Nanobody swaps against the HPt domain-containing protein of Neosynechococcus sphagnicola

The site on this HPt domain-containing protein from Neosynechococcus sphagnicola posed a problem of mixed chemistry. Its largely helical surface set greasy side chains among aspartates and glutamates, so a binder had to cover nonpolar patches without stranding the neighbouring charges away from water. All structures and outcomes here were predictions, with no affinity measurement behind them.

Target sequence: MQEPSHQNDPPSENPINWEFLHQLSDGDTEFQMELLDVFVTDTQSNLDLIKTAIAAQDCRGVEQSAHRIKGASGSLGITAMQSVAATLEDQARDQQLTDAIELLSRLEWLLQTVEAAGSLAS

Starting nanobody (VHH): QVQLQESGGGLVQPGGSLTLSCAASGYTGSLLKDGWFRQAPGKENEGVAAIYGFTRKITYADSVKGRFTISRDNAKDTVYLRMNSLKPEDTAIYYCASIYLNREDFPLEKYWGQGTQVTVSS

Co-folded model of the target and the binder:
Amino acid sequence: MQEPSHQNDPPSENPINWEFLHQLSDGDTEFQMELLDVFVTDTQSNLDLIKTAIAAQDCRGVEQSAHRIKGASGSLGITAMQSVAATLEDQARDQQLTDAIELLSRLEWLLQTVEAAGSLAS
Amino acid sequence: QVQLQESGGGLVQPGGSLTLSCAASGYTGSLLKDGWFRQAPGKENEGVAAIYGFTRKITYADSVKGRFTISRDNAKDTVYLRMNSLKPEDTAIYYCASIYLNREDFPLEKYWGQGTQVTVSS
């Protein structure tokens, strides 16, 4: 299994669109941190559910949890995670879990990057 | 649909105290922010105090720090603002506002109360 693909350049290391979050939060910096903390917590839970669902070959479980990650990522403007979650959701809907562990690993890495970026901004 | 109802306003002499409450009714998602705002005649809305539901942080405007205390009773879905050492400058309509998150699909739902008048005068 290969680790998530990434670029040499730091732009892929900053997954958070702070301008988007500023607009979403009406400029409330504390609320921005609240949103990111909820996102990290909820997304970690959904990733854990995906891991369990993959082990059980539960395609519907993978699809449902990936759908929630896609929605949450999109609402916060975290487009890298939204894109990977959408791919995982689509494949699970088609009952194809061949790439699921790789996509899960990509999402786990991206979430760690989001968490790190959020901590540095606080 | 969440509805917010403020109460506890009134007329009070300088140096007096009031406690405002804001009761939420209806369906509620995950609470992200409960806040008190105020609008004095001819002035912009000012944030007075906030509780962030996930991080549990509390913030106050500098003008009320040390005099006002925000708290929440989660069992009653009610947020309070205890106001001590009231000054004529505190005269305003006080509004509660709440932001909830539907964690299934991550939309923010913002609600605003109708307001309660606080008047501080001799």
């Amino acid at each position: 299994m290969q680790e998530p693909s990434h670029q040499n350049d730091p732009p892929s290391e900053n997954p958070i669109n702070w301008e988007f979050l500023h607009q979403l939060s009406d400029g409330d910096t504390e609320f921005q941190m609240e949103l990111l903390d909820v996102f990290v917590t909820d997304t970690q839970s959904n990733l854990d559910l995906i891991k369990t669902a993959i082990a059980a070959q539960d395609c519907r479980g993978v699809e449902q949890s990936a759908h929630r990650i896609k929605g949450a990522s999109g609402s916060l403007g975290i487009t890298a995670m939204q894109s990977v979650a959408a791919t995982l959701e689509d494949q699970a809907r088609d009952q194809q879990l061949t790439d699921a562990i790789e996509l899960l690993s990509r999402l786990e890495w991206l979430l760690q990057t989001v968490e790190a970026a959020g901590s540095l901004a606080s | 649909q969440v509805q917010l109802q403020e109460s506890g306003g009134g007329l009070v002499q300088p140096g007096g105290s009031l406690t405002l409450s804001c009761a939420a009714s209806g369906y509620t998602g995950s609470l992200l922010k409960d806040g008190w705002f105020r609008q004095a005649p001819g002035k912009e809305n000012e944030g007075v105090a906030a509780i962030y539901g996930f991080t549990r942080k509390i913030t106050y405007a500098d003008s009320v720090k040390g005099r006002f205390t925000i708290s929440r009773d989660n069992a009653k879905d009610t947020v309070y603002l205890r106001m001590n050492s009231l000054k004529p400058e505190d005269t305003a309509i006080y509004y509660c506002a709440s932001i909830y998150l539907n964690r299934e699909d991550f939309p923010l739902e913002k609600y605003w109360g109708q307001g309660t008048q606080v008047t501080v005068s001799s």

Numbering ran sequentially along each chain, with no antibody scheme. Each mutant was made from and compared with the template, the best design up to that point.

The first mutant combined L32F in CDR1 with F54L in CDR2. The binder's Leu32 had rested against target Phe31 and Glu34, while its Phe54 lay across Glu34, Asp37, Val38 and Thr41 and made a backbone hydrogen bond to Glu34. The pair was expected to reduce affinity sharply. No reliable binding pose emerged, and neither swap could be blamed alone.

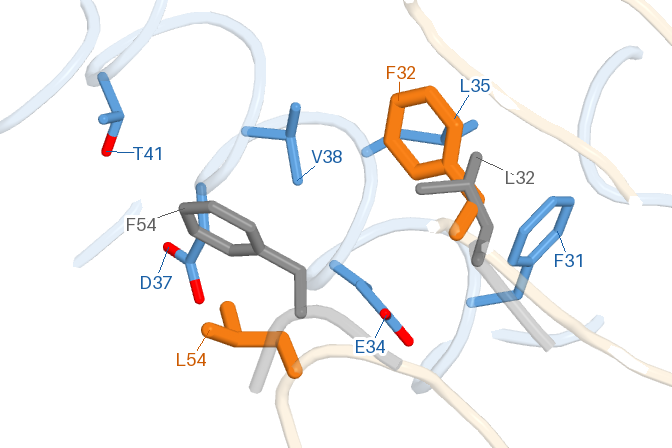
L32F and F54L near target Phe31, Glu34 and Val38, with old side chains gray, new ones orange and target residues blue. Here and below, any dashes link polar atoms that lie close in one sampled model; only those that persist from model to model count as bonds in the text.

F54H replaced that same phenyl ring with a smaller, polar imidazole. Predicted affinity hardly moved. His54 kept the backbone bond and the contacts with target Glu34 and Val38 but gave up Asp37 and Thr41, while binder Lys57 stopped packing against Glu30. Those lost contacts appeared dispensable.

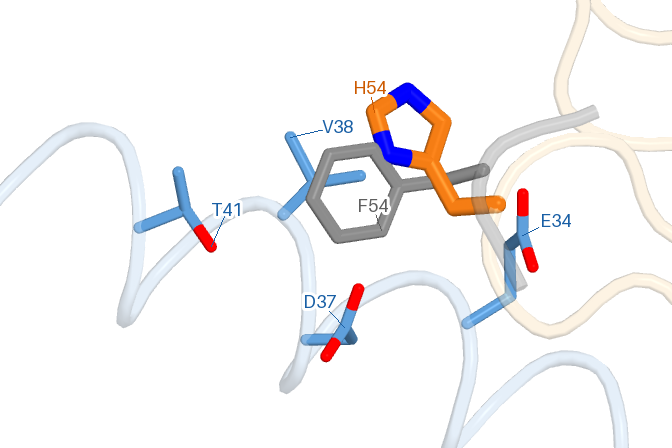
F54H beside target Glu34, Asp37, Val38 and Thr41.

L32I altered the leucine against target Phe31 and Glu34, and E104G removed a CDR3 side chain with no stable target partner. A large drop in affinity was predicted, and the nanobody could not be placed with confidence. Branching nearer the backbone or a floppier CDR3 might have been responsible.

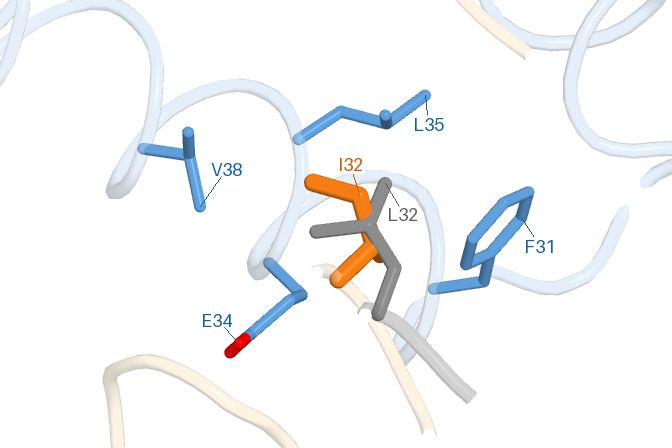
L32I beside target Phe31, Glu34, Leu35 and Val38.

F54L alone exchanged the ring spanning target Glu34 to Thr41 for a branched aliphatic group. This was expected to reduce affinity. Leu54 kept the same partners as the tolerated histidine, so contacts did not explain the difference, although a flat ring may have fitted the helix better.

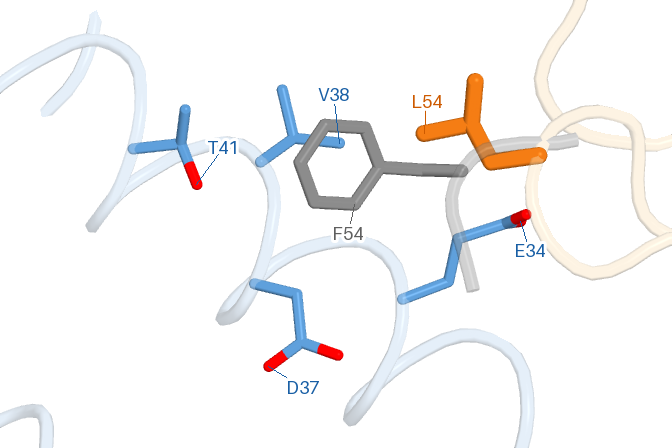
F54L with target Glu34, Asp37, Val38 and Thr41.

F106W enlarged the CDR3 ring that sat against target Val38, Ala72, Ser75 and Leu76. The swap was expected to enhance affinity, and the mutant became the template. Trp106 retained those neighbours, reached Phe39 and Asp42, and formed a hydrogen bond to Asp42 and a backbone one to Ser75. Indole probably suited this acid-edged, nonpolar patch by offering both a broader face and an NH donor.

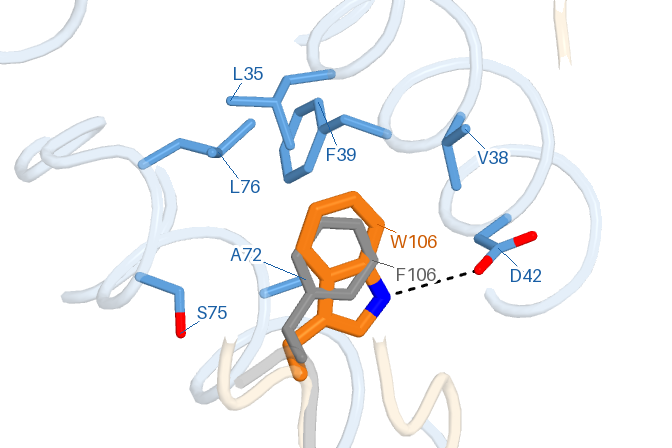
F106W among target Val38, Phe39, Asp42, Ala72, Ser75 and Leu76.

F54Y added a hydroxyl to the ring over target Glu34 and Val38, while K110W replaced a CDR3 lysine that formed a salt bridge with Asp26 and a hydrogen bond to the Leu24 backbone. Together they were expected to reduce affinity greatly. Tyr54 kept Glu34 and Val38 but lost Asp37 and Thr41, and Trp110 only grazed Leu24, though binder Arg103 gained packing against Asp42. Losing the lysine's polar bonds was a plausible cause, but the tyrosine could not be cleared.

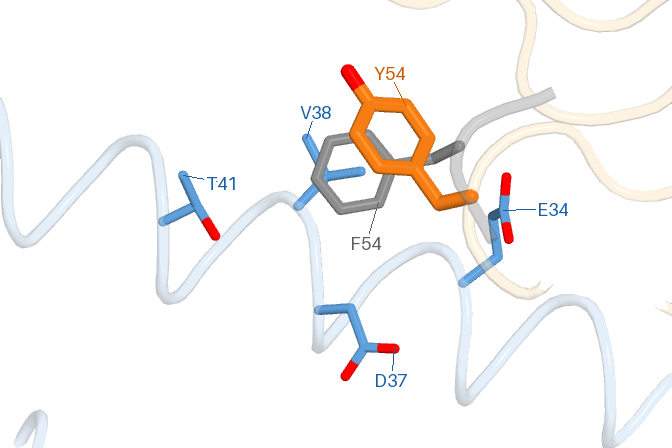
F54Y alongside target Glu34, Asp37, Val38 and Thr41.

G53Q and T55R changed CDR2 residues that both made backbone hydrogen bonds to target Glu34, with Thr55 also touching and hydrogen bonding to it through its side chain. This mutant was expected to enhance affinity, and both swaps were carried forward. The backbone bonds survived, and Arg55 lay along Met33, Glu34 and Asp37, forming a salt bridge with Asp37, while binder Leu32 lost touch with Glu34. The new charge pair offered a likely explanation, though neither swap was tested alone.

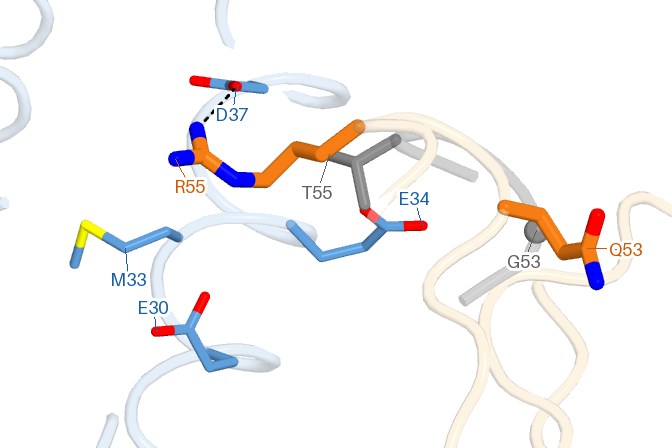
G53Q and T55R near target Glu30, Met33, Glu34 and Asp37.

L32Y enlarged the leucine on target Phe31, and K57L replaced the CDR2 lysine that lay against Glu30 and paired with its charge. Modelled affinity fell steeply. Tyr32 met Val38 instead of Phe31, and Leu57 scarcely reached Glu30. Binder Arg55 traded its Asp37 salt bridge for one with Glu34 and bonded to the Glu30 backbone, while Trp106 lost its hydrogen bond to Asp42. The cost could have come from either swap or from this wider rearrangement.

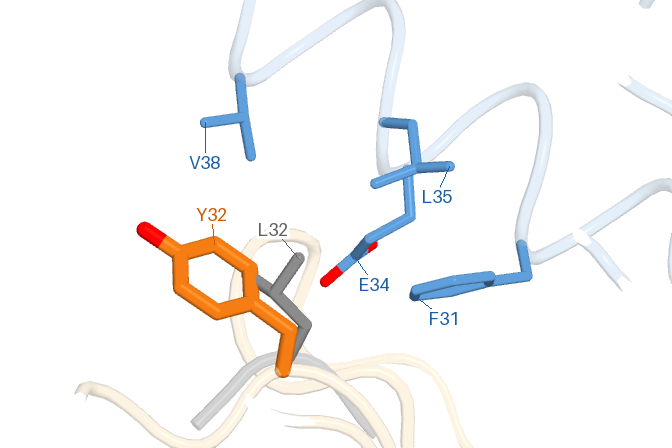
L32Y with target Phe31, Glu34, Leu35 and Val38.

W106K put a flexible cation in place of the indole that covered the target patch around Phe39 and Leu76 and bonded to Asp42. It was expected to reduce affinity. Lys106 merely brushed Ser75, and binder Arg55 lost its packing against Asp37. Positive charge apparently could not substitute for a ring here, even with an acid nearby.

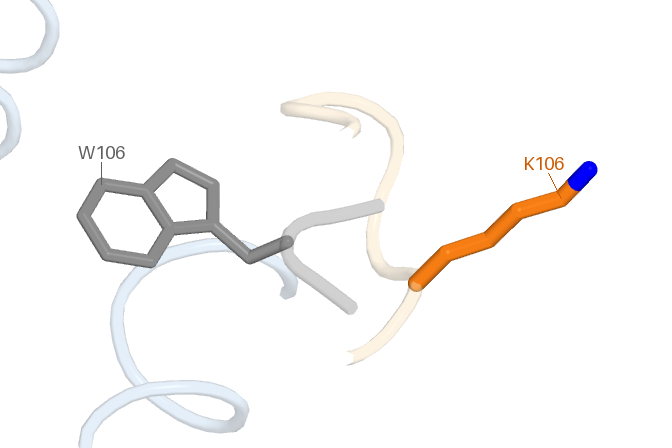
W106K with the old binder laid onto the new pose and no target residue close enough to draw.

Y52D replaced a CDR2 tyrosine that hydrogen bonded to target Asp28 and leaned on Asp28, Glu30 and Phe31, while W106F returned the indole beside Asp42 to a phenyl ring. The prediction was a severe loss of affinity. No dependable pose was found. Reversing the earlier gain probably contributed, as might placing a carboxylate among target acids.

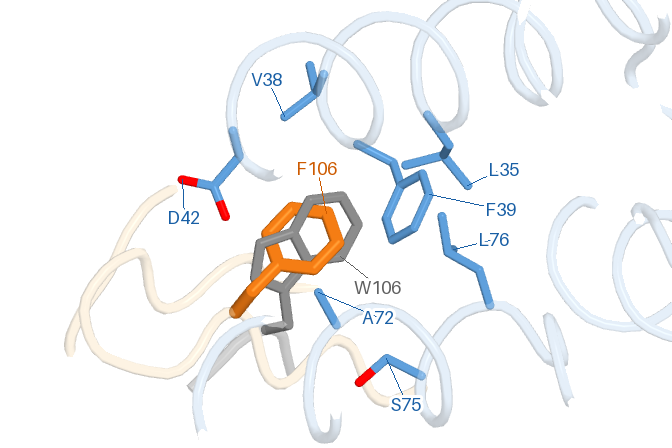
W106F among target Val38, Phe39, Asp42, Ser75 and Leu76.

Y52E changed only that tyrosine, the partner of target Asp28, Glu30 and Phe31. This swap was expected to reduce affinity drastically. Glu52 touched Glu30, Phe31 and Glu34 and bonded to the Phe31 backbone, but its charge sat close to Asp28, Glu30 and Glu34. Binder Trp106 and Leu108 also lost packing against Ser75 and Phe31, respectively. Repulsion likely outweighed the contacts that the glutamate made.

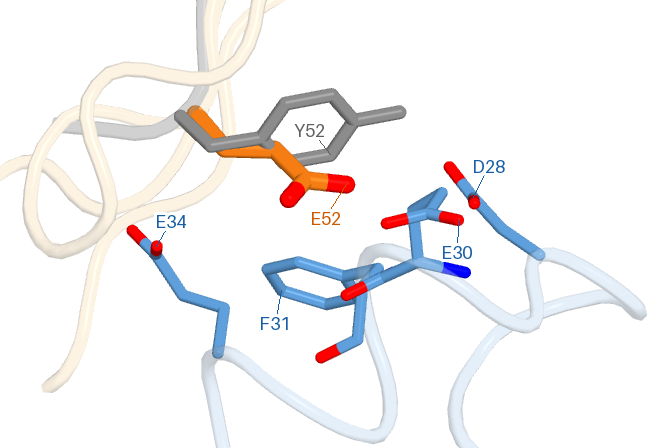
Y52E beside target Asp28, Glu30, Phe31 and Glu34.

Q53I and R56G replaced a glutamine bonded through its backbone to target Glu34 and a CDR2 arginine with no lasting target contact. Affinity was expected to stay about level, and the template was retained. Ile53 preserved the bond and Gly56 found no partner, suggesting that neither side chain mattered much to the interface.

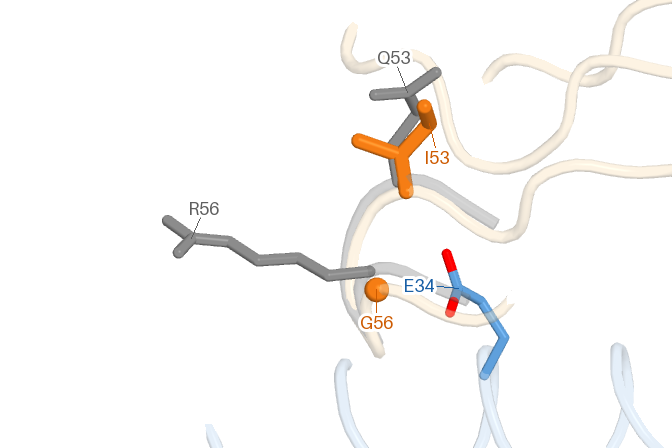
Q53I and R56G with target Glu34.

P107D swapped a CDR3 proline that had no persistent contact with the target. It was expected to enhance affinity and entered the template. Asp107 had no steady partner either, so contacts left the gain unexplained. A change in the loop's preferred shape next to Trp106 was one possibility.

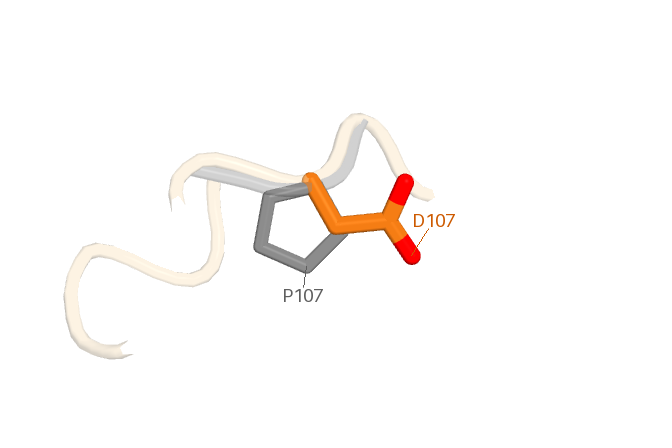
P107D, with no target residue near enough to be drawn.

Y52D, now alone, removed the phenol that bonded to target Asp28 and rested on Glu30 and Phe31. Computed affinity dropped far below the template's. The nanobody shifted, leaving Asp52 in only glancing contact with Phe31. As with glutamate, losing the ring and adding negative charge probably both hurt.

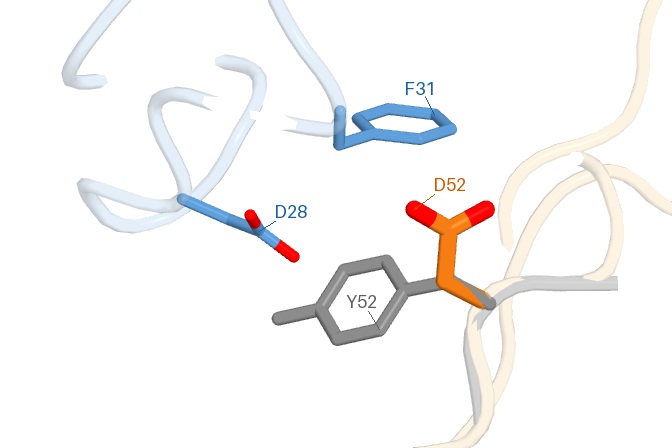
Y52D near target Asp28 and Phe31, with the old binder laid onto the new pose.

I99W enlarged a CDR3 residue that touched target Phe31. No appreciable change in affinity was expected, so Ile99 stayed. Trp99 still met Phe31, while binder Arg103 gained contact with Val38 and Lys110 lost its bond to the Leu24 backbone. The larger ring itself found no additional partner, perhaps explaining the even result.

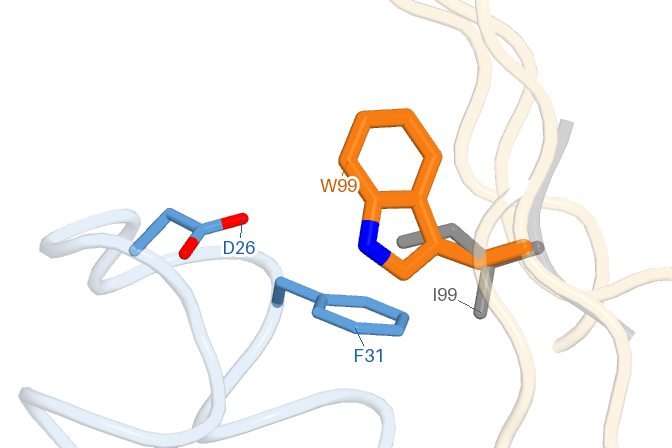
I99W beside target Asp26 and Phe31.

R55K exchanged the arginine that formed salt bridges with target Glu30 and Asp37 in this template and lay along Met33, Glu34 and Asp37. Predicted affinity was essentially unchanged, and arginine was kept. Lys55 lost the Glu30 bridge but held the one to Asp37, the backbone bond to Glu34 and the packing against Met33 and Glu34. Either long cation seemed adequate.

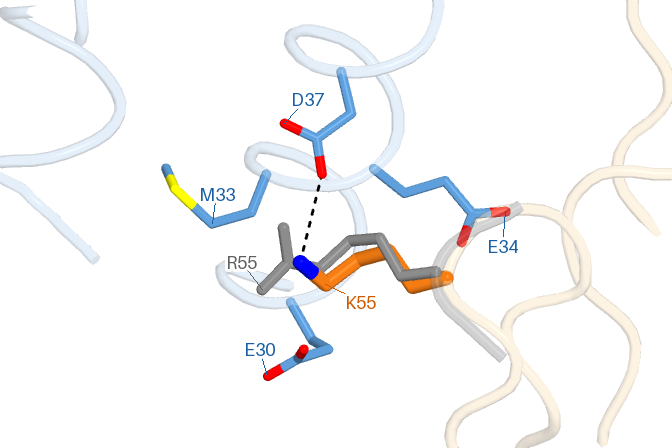
R55K with target Glu30, Met33, Glu34 and Asp37.

The best design carried G53Q, T55R, F106W and P107D. Together these were expected to enhance affinity greatly over the starting nanobody, and the interface was modelled with confidence.

Final sequence: QVQLQESGGGLVQPGGSLTLSCAASGYTGSLLKDGWFRQAPGKENEGVAAIYQFRRKITYADSVKGRFTISRDNAKDTVYLRMNSLKPEDTAIYYCASIYLNREDWDLEKYWGQGTQVTVSS

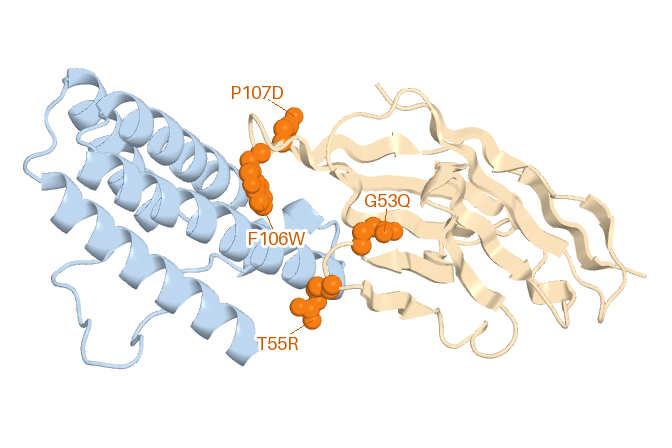
The whole final complex, with the target pale blue, the binder pale orange and side chains that differ from the start as orange spheres.

The predictions favored a binder that laid rings on the target's nonpolar patches and met its acids with donors and cations. The clearest preferences were for binder Tyr52 against target Asp28 and Phe31, and binder Trp106 in the patch bordered by Asp42. Position 54 accepted phenylalanine or histidine, and position 55 arginine or lysine facing target Asp37, while the backbone of residues 53 to 55 held Glu34. Binder Leu32, Ile99 and Leu108 surrounded target Phe31, and binder Lys33, Lys57, Arg103 and Lys110 paired with Asp28, Glu30, Asp42 and Asp26, respectively, although no single swap tested those salt bridges.

The predictions disfavored acids at binder position 52, leucine at 54 and lysine at 106. Replacing Leu32, Lys57 or Lys110 looked risky, on evidence from double mutants only. The penalty for negative charge appeared to be local, since aspartate was favored at position 107, where it made no steady contact with the target.